The starting design was a 125-residue nanobody against a response regulatory domain-containing protein from Cytophagales. All structures and binding outcomes here came from a model, and none was measured.

Target: MSAKYQHILVVDDDKTFIYLNYKLLSKITGCKKILLKMSGVTALQYLEECDQAQDFPDLISMDWNMPLGNGNDFLEEYSKKFYQKYPGTKVVIISGVTSEIQSEHIKKYEFVIGFLPKPVNEQTLASVIL

Starting nanobody: QVQLVESGGGLVQTGGSLRLSCAASGRTSSLRAMGWFRQAPGKEREFVSSILLPYGETFYANSVKGRFTISRDNAKNTVYLQMNSLKAEDTAVYYCAAARIAVGFGDGQSIYDYWGQGTQVTVSS

Backbone model:
Amino acid sequence: MSAKYQHILVVDDDKTFIYLNYKLLSKITGCKKILLKMSGVTALQYLEECDQAQDFPDLISMDWNMPLGNGNDFLEEYSKKFYQKYPGTKVVIISGVTSEIQSEHIKKYEFVIGFLPKPVNEQTLASVIL
Amino acid sequence: QVQLVESGGGLVQTGGSLRLSCAASGRTSSLRAMGWFRQAPGKEREFVSSILLPYGETFYANSVKGRFTISRDNAKNTVYLQMNSLKAEDTAVYYCAAARIAVGFGDGQSIYDYWGQGTQVTVSS
Repeated sequence: MSAKYQHILVVDDDKTFIYLNYKLLSKITGCKKILLKMSGVTALQYLEECDQAQDFPDLISMDWNMPLGNGNDFLEEYSKKFYQKYPGTKVVIISGVTSEIQSEHIKKYEFVIGFLPKPVNEQTLASVIL
Repeated sequence: QVQLVESGGGLVQTGGSLRLSCAASGRTSSLRAMGWFRQAPGKEREFVSSILLPYGETFYANSVKGRFTISRDNAKNTVYLQMNSLKAEDTAVYYCAAARIAVGFGDGQSIYDYWGQGTQVTVSS
């Protein structure tokens, strides 16, 4: 239906939630290139590859509370390496915990467009990304 | 820079109704949420209601569900709070707020970037 998203990256260390997010995003956007990464490290490696291949995601949906690192470390590295070159790419953050400290950290990044509860509600996700 | 201007506050009897308005001006195209918070004397500021932009999904504090309705004028950058069945505990200064991030949580106060000056609502018996 929508041609807005041609390349989506989903980052979540939980196999069940990452697959649910994949299915929701596929349904909402119709995007056929949705890649799944289970850590911030592998997500950043993938983004380096995307940069080299000149095929960079339009949207990144990421879990905030990943083991052995949090979304803040990902956002800091992403902002340094990629934001200036790809200012059109947007990030939606998914979290199982709402925290005022986490909210203030994500607010400083212009590329973050949503902060949503886990599990992801289809109507809410659609209202943010469409 | 976004400016928010509230209007519609005042004195009303218990059981009465009041409608608040908040007009946003400036760089409003970046806004993804608008909402209302309130602060009663001696209490912390608390969430009342919010609406996501542009698609209009709404959220409410439990204390106001069924009595308050948030809405927006799509042609204008204005949100409204219709307050019905008002109670003494609704007495507070009501603040309009706006955010560049769509907040799917009902109490994401720290995410809101812009705040109005507030309008007093007083509910008397």

Numbering is sequential along each chain, not by an antibody scheme. CDR3 lay along a target strand, with Ala102 hydrogen-bonding backbone to backbone with target Ile113 and Phe115, and Gly104 doing so with Phe115. Binder Ile101 packed against target Ile106, Lys107, Val112 and Gly114, while binder Phe105 covered target Ser95, Thr98 and Phe115 through Pro117. CDR2 reached the helix carrying target Thr124 and Ser127.

Each step made swaps in the incumbent, the best design up to then.

## Step 1: R100I

The thing to know about R100I is that it was predicted to weaken binding greatly. No reliable pose remained. Binder Arg100 had only grazed target Lys107, so contacts don't explain this, though the arginine may have helped shape CDR3.

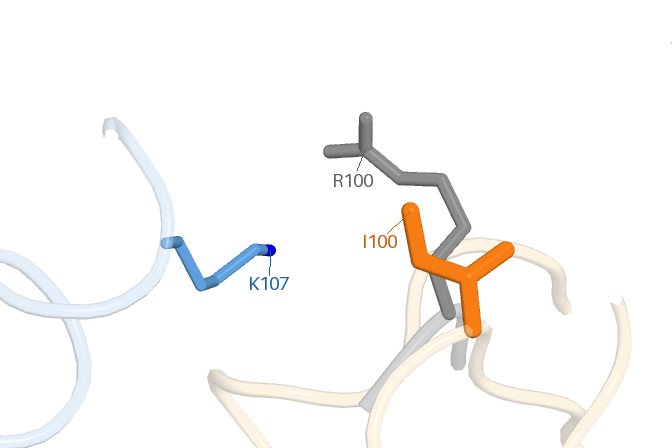
R100I beside target Lys107, with the old side chain gray, the new one orange and target residues blue. Only one of the repeated predictions is pictured each time, with dashes for its possible hydrogen bonds; the text counts only contacts that most of the models share.

## Step 2: G104I, F105M

In the computational screen, G104I with F105M was predicted to weaken binding. Ile104 packed against target Leu116, Pro117 and Thr124, but the glycine's backbone bond to Phe115 was gone. Met105 kept none of the phenylalanine's contacts. The new packing apparently could not repay those losses.

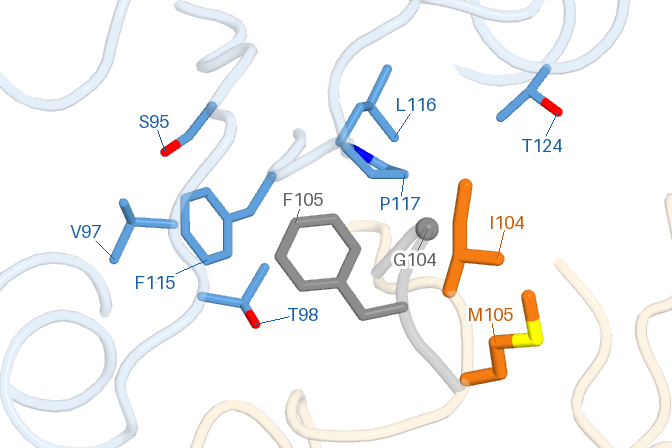
G104I and F105M near target Thr98, Phe115, Leu116, Pro117 and Thr124.

## Step 3: L53Q, I101L, F105G, Q109R

The L53Q, I101L, F105G and Q109R variant was expected to bind less avidly than the incumbent. Binder Arg109 gained a salt bridge to target Glu100, and position 53 stayed out of contact. However, Leu101 reached only target Val112 and Ile113, and Gly105 vacated the phenylalanine's patch. Lost hydrophobic packing probably outweighed the charge pair.

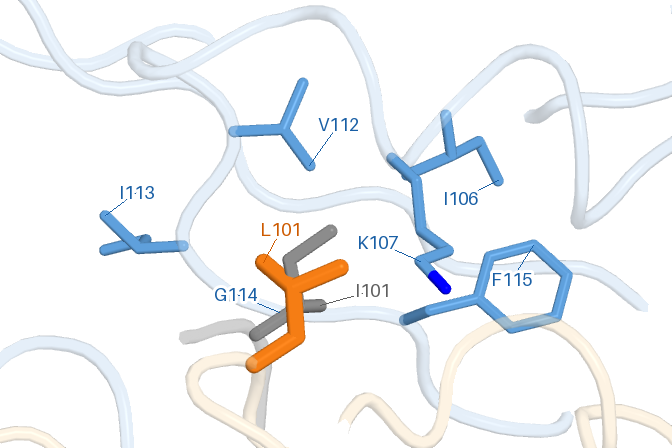
I101L near target Ile106, Lys107 and Val112 through Phe115.

## Step 4: R32G, R100A, D107H, I111N

Together, R32G, R100A, D107H and I111N were predicted to weaken the interaction severely. The model could not place this binder confidently. Its Arg32 had rested on target Ile113 and its Ile111 on Ser103 and Phe115, while its Asp107 had just brushed Thr98. Replacing Arg100 again was suspect, but blame could not be separated.

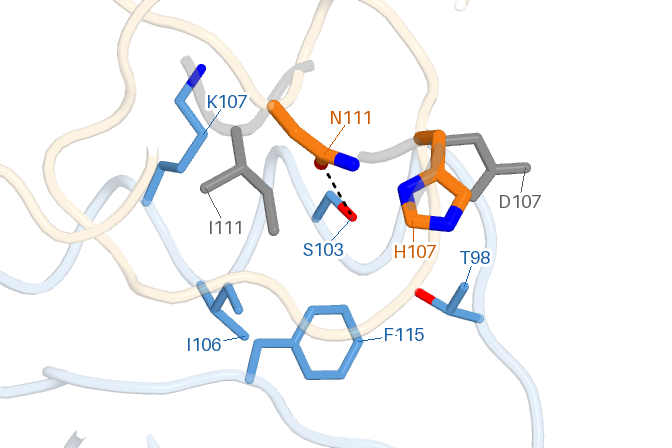
I111N and D107H near target Thr98, Ser103, Lys107 and Phe115.

## Step 5: V103I

The screen predicted stronger binding for V103I, which became the incumbent. Both side chains merely skimmed target Phe115. Elsewhere, binder Glu57 gained target Gln123 and binder Phe105 lost target Leu116. These shifts don't clearly explain the improvement.

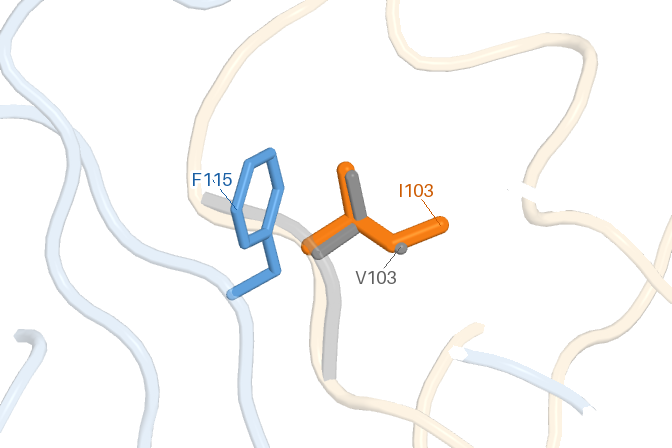
V103I beside target Phe115.

## Step 6: E57V, G108L

The E57V and G108L variant was expected to bind more avidly than the incumbent, and both swaps were kept. Val57 gave up the glutamate's hydrogen bonds to target Thr124. Leu108, however, packed against target Thr98, Ser99, Glu100 and Phe115, where glycine had made no lasting contact. Binder Gln109 and Ser110 also gained backbone bonds to target Glu100. Filling that space plausibly drove the gain, although neither swap was tested alone.

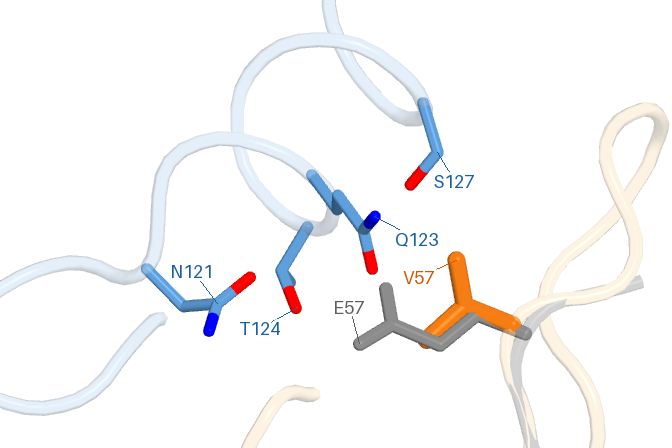
E57V near target Asn121, Gln123, Thr124 and Ser127.

## Step 7: F105H, D107R

What stood out about F105H with D107R was a predicted weakening of the interaction. His105 retained only target Pro117 from the phenylalanine's broad footprint. Binder position 107 hardly reached target Glu100 with either charge. The smaller, more polar ring probably suited this largely nonpolar patch poorly.

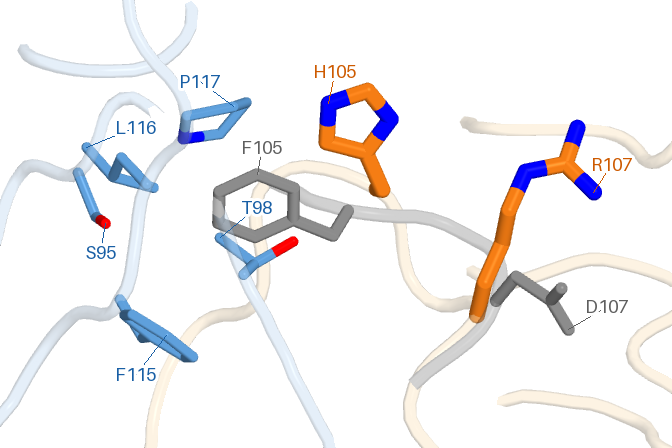
F105H and D107R near target Ser95, Thr98, Phe115, Leu116 and Pro117.

## Step 8: L53Y, I101N

In the screen, L53Y with I101N was predicted to weaken binding sharply. No dependable pose emerged. Binder Leu53 had scarcely met target Ser127, whereas Ile101 had nestled among target Ile106, Lys107 and Val112 through Gly114. A polar amide in that greasy spot seemed the likelier cause.

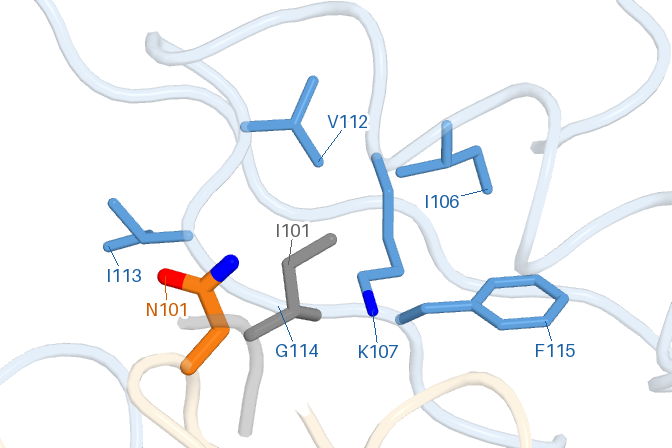
I101N near target Ile106, Lys107 and Val112 through Phe115.

## Step 9: P54R, Y55G, G106V, I111F

The P54R, Y55G, G106V and I111F variant was expected to bind more avidly, and it replaced the incumbent. Binder Ile111 had by then been touching only target Ser103, and Phe111 added Ile106 and Phe115. Gly55 traded the tyrosine's packing on target Ser127 and Leu130 for a backbone bond to Ser127.

Binder Val106 made no steady contact, and Arg54 sat near the like charge of target Lys4. The aromatic ring's wider reach was a plausible source of the gain, but some swaps may have been passengers.

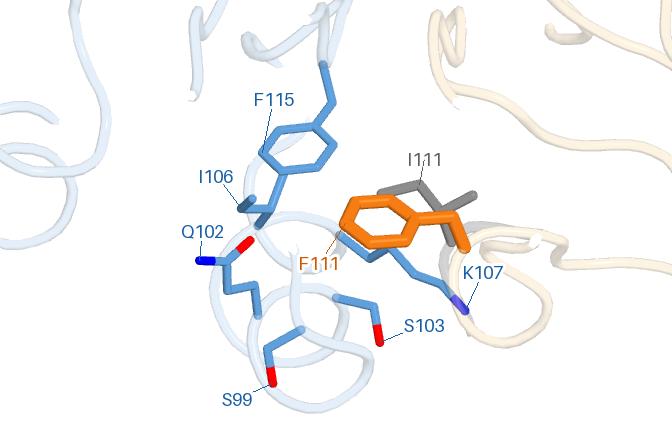
I111F near target Ser103, Ile106, Lys107 and Phe115.

## Step 10: F59T, Q109Y, S110L, F111S

The main point about F59T, Q109Y, S110L and F111S was a large predicted loss of binding. Ser111 hydrogen-bonded to target Ser103 but abandoned Ile106 and Phe115. Leu110 lost the serine's bond to Ser103, Tyr109 gained a backbone bond to target Glu100, and binder position 59 remained out of contact. New polar contacts seemed a poor substitute for the ring.

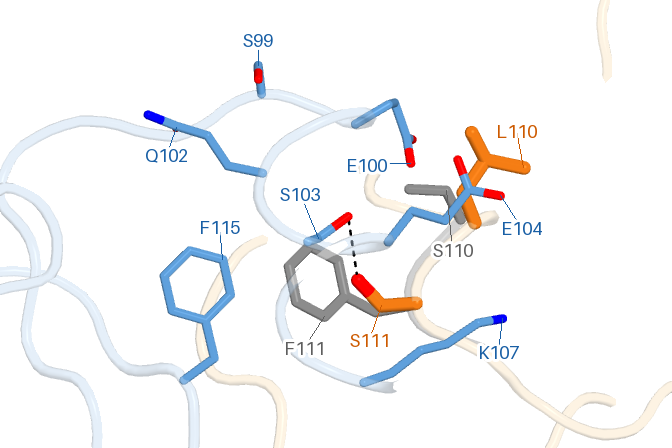
S110L and F111S near target Glu100, Ser103, Lys107 and Phe115.

## Step 11: G55K, V57F, I101F, F105S

The screen predicted much weaker binding for G55K, V57F, I101F and F105S. Lys55 packed on target Ser127 and Leu130 in place of the backbone bond, and Phe57 still met target Gln123. Phe101 spread onto target Ile113 and Phe115, but Ser105 held only Pro117. Losing binder Phe105 was again a reasonable suspect, despite the added contacts elsewhere.

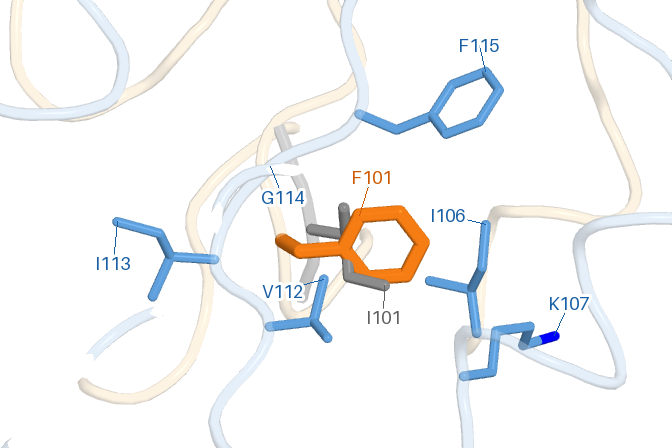
I101F near target Ile106, Lys107 and Val112 through Phe115.

## Step 12: I101L, D107S, L108I, F111L

The I101L, D107S, L108I and F111L variant was expected to bind less avidly than the incumbent. Leu101 left target Lys107 and picked up Val112, Ile113 and Phe115, while Leu111 lost target Ile106. Ile108 kept the leucine's partners, and binder position 107 stayed clear of the target. With hydrophobicity preserved, shape may have been the issue.

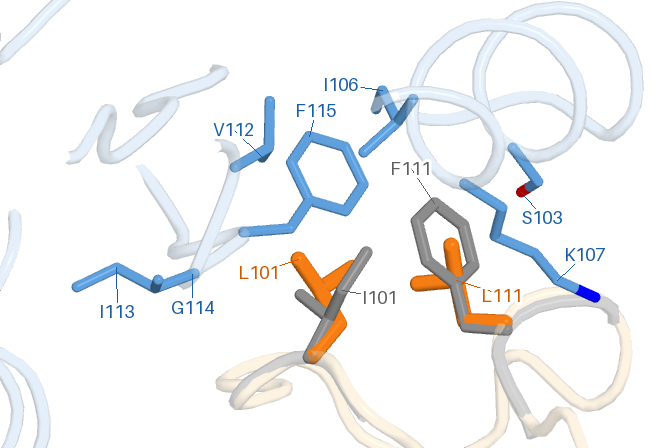
I101L and F111L near target Ser103, Ile106, Lys107 and Phe115.

## Step 13: R54L, G104L, L108N, F111N

Taken together, R54L, G104L, L108N and F111N were predicted to weaken the interaction drastically. The pose became uncertain. Leu54 removed the charge near target Lys4, but the other swaps all altered residues that had touched target Phe115. Adding bulk at the strand pairing while making both packing residues polar probably undid that site.

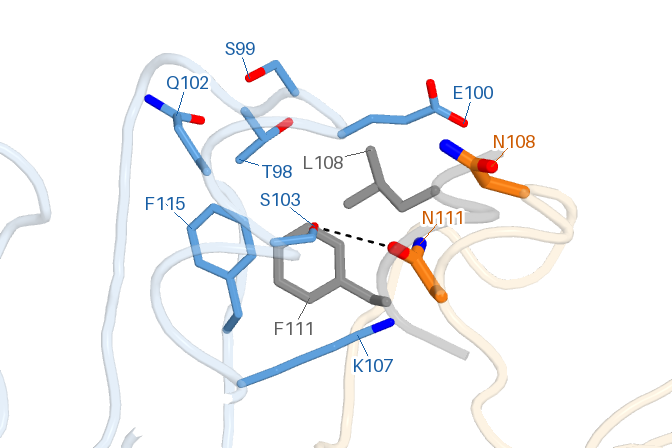
L108N and F111N near target Thr98, Glu100, Ser103 and Phe115.

## Step 14: G104P

In the screen, G104P alone was predicted to weaken binding greatly. Like isoleucine earlier, proline packed against target Leu116, Pro117 and Thr124 but lost the backbone bond to Phe115. Proline has no amide hydrogen to donate. Since isoleucine also lost the bond, the pairing may additionally depend on glycine's small size or flexibility.

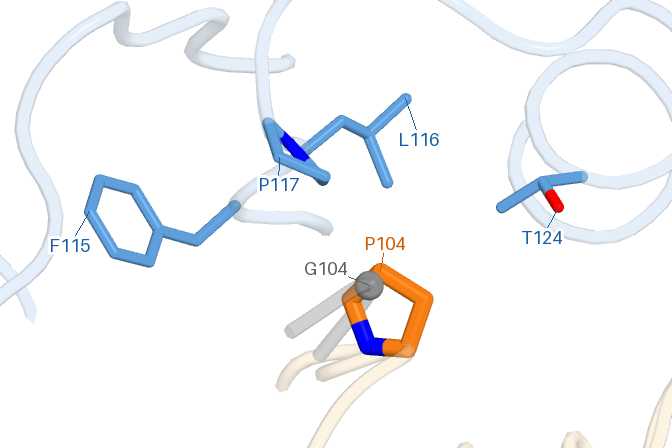
G104P near target Phe115, Leu116, Pro117 and Thr124.

## Step 15: S110R

The S110R variant was expected to bind about as well as the incumbent, which stayed. Arg110 exchanged the serine's bond to target Glu100 for bonds to the backbone of target Thr98 and Ile101, while still engaging Ser103 and Lys107. The trade appeared roughly even.

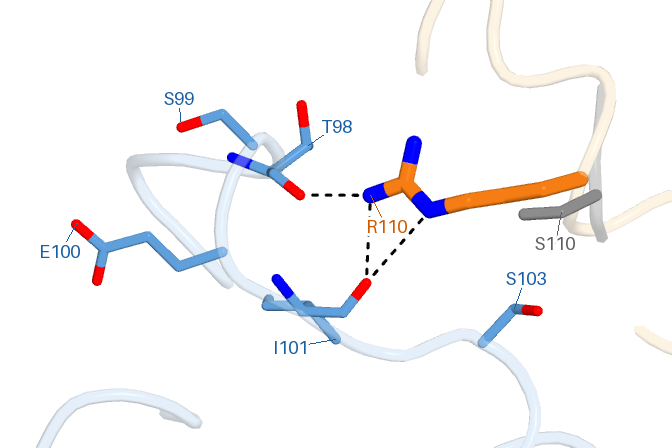
S110R near target Thr98, Glu100, Ile101 and Ser103.

## The resulting design

The best design came from step 9 and carried P54R, Y55G, E57V, V103I, G106V, G108L and I111F. It was predicted to bind far better than the start, with a confidently modelled interface.

Final nanobody: QVQLVESGGGLVQTGGSLRLSCAASGRTSSLRAMGWFRQAPGKEREFVSSILLRGGVTFYANSVKGRFTISRDNAKNTVYLQMNSLKAEDTAVYYCAAARIAIGFVDLQSFYDYWGQGTQVTVSS

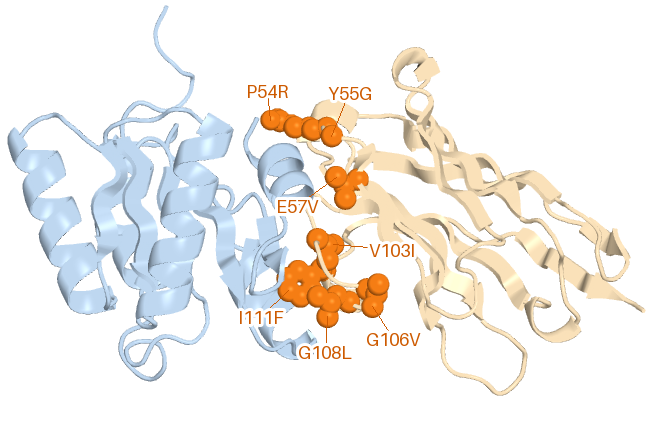
The final complex, with the target pale blue, the binder pale orange and side chains that differ from the start as orange spheres.

## What this target wants

The predictions favored a CDR3 that paired with the target backbone at Ile113 and Phe115 through Ala102 and Gly104. Around target Phe115, they favored large hydrophobic binder residues: Phe105 reaching toward Pro117, Leu108 toward Thr98, and Phe111 toward Ile106. Binder Ile101 covered target Ile106 and Lys107. Most of these preferences were inferred from combined swaps, whereas the benefit of binder Ile103 and the value of Arg100 showed up alone, without a clear contact explanation.

The edges looked more forgiving, as binder position 110 accepted serine or arginine and CDR2 could spare its hydrogen bonds to target Thr124. The predictions argued against replacing binder Gly104 or Arg100, and against small or polar residues at binder positions 101, 105, 108 and 111.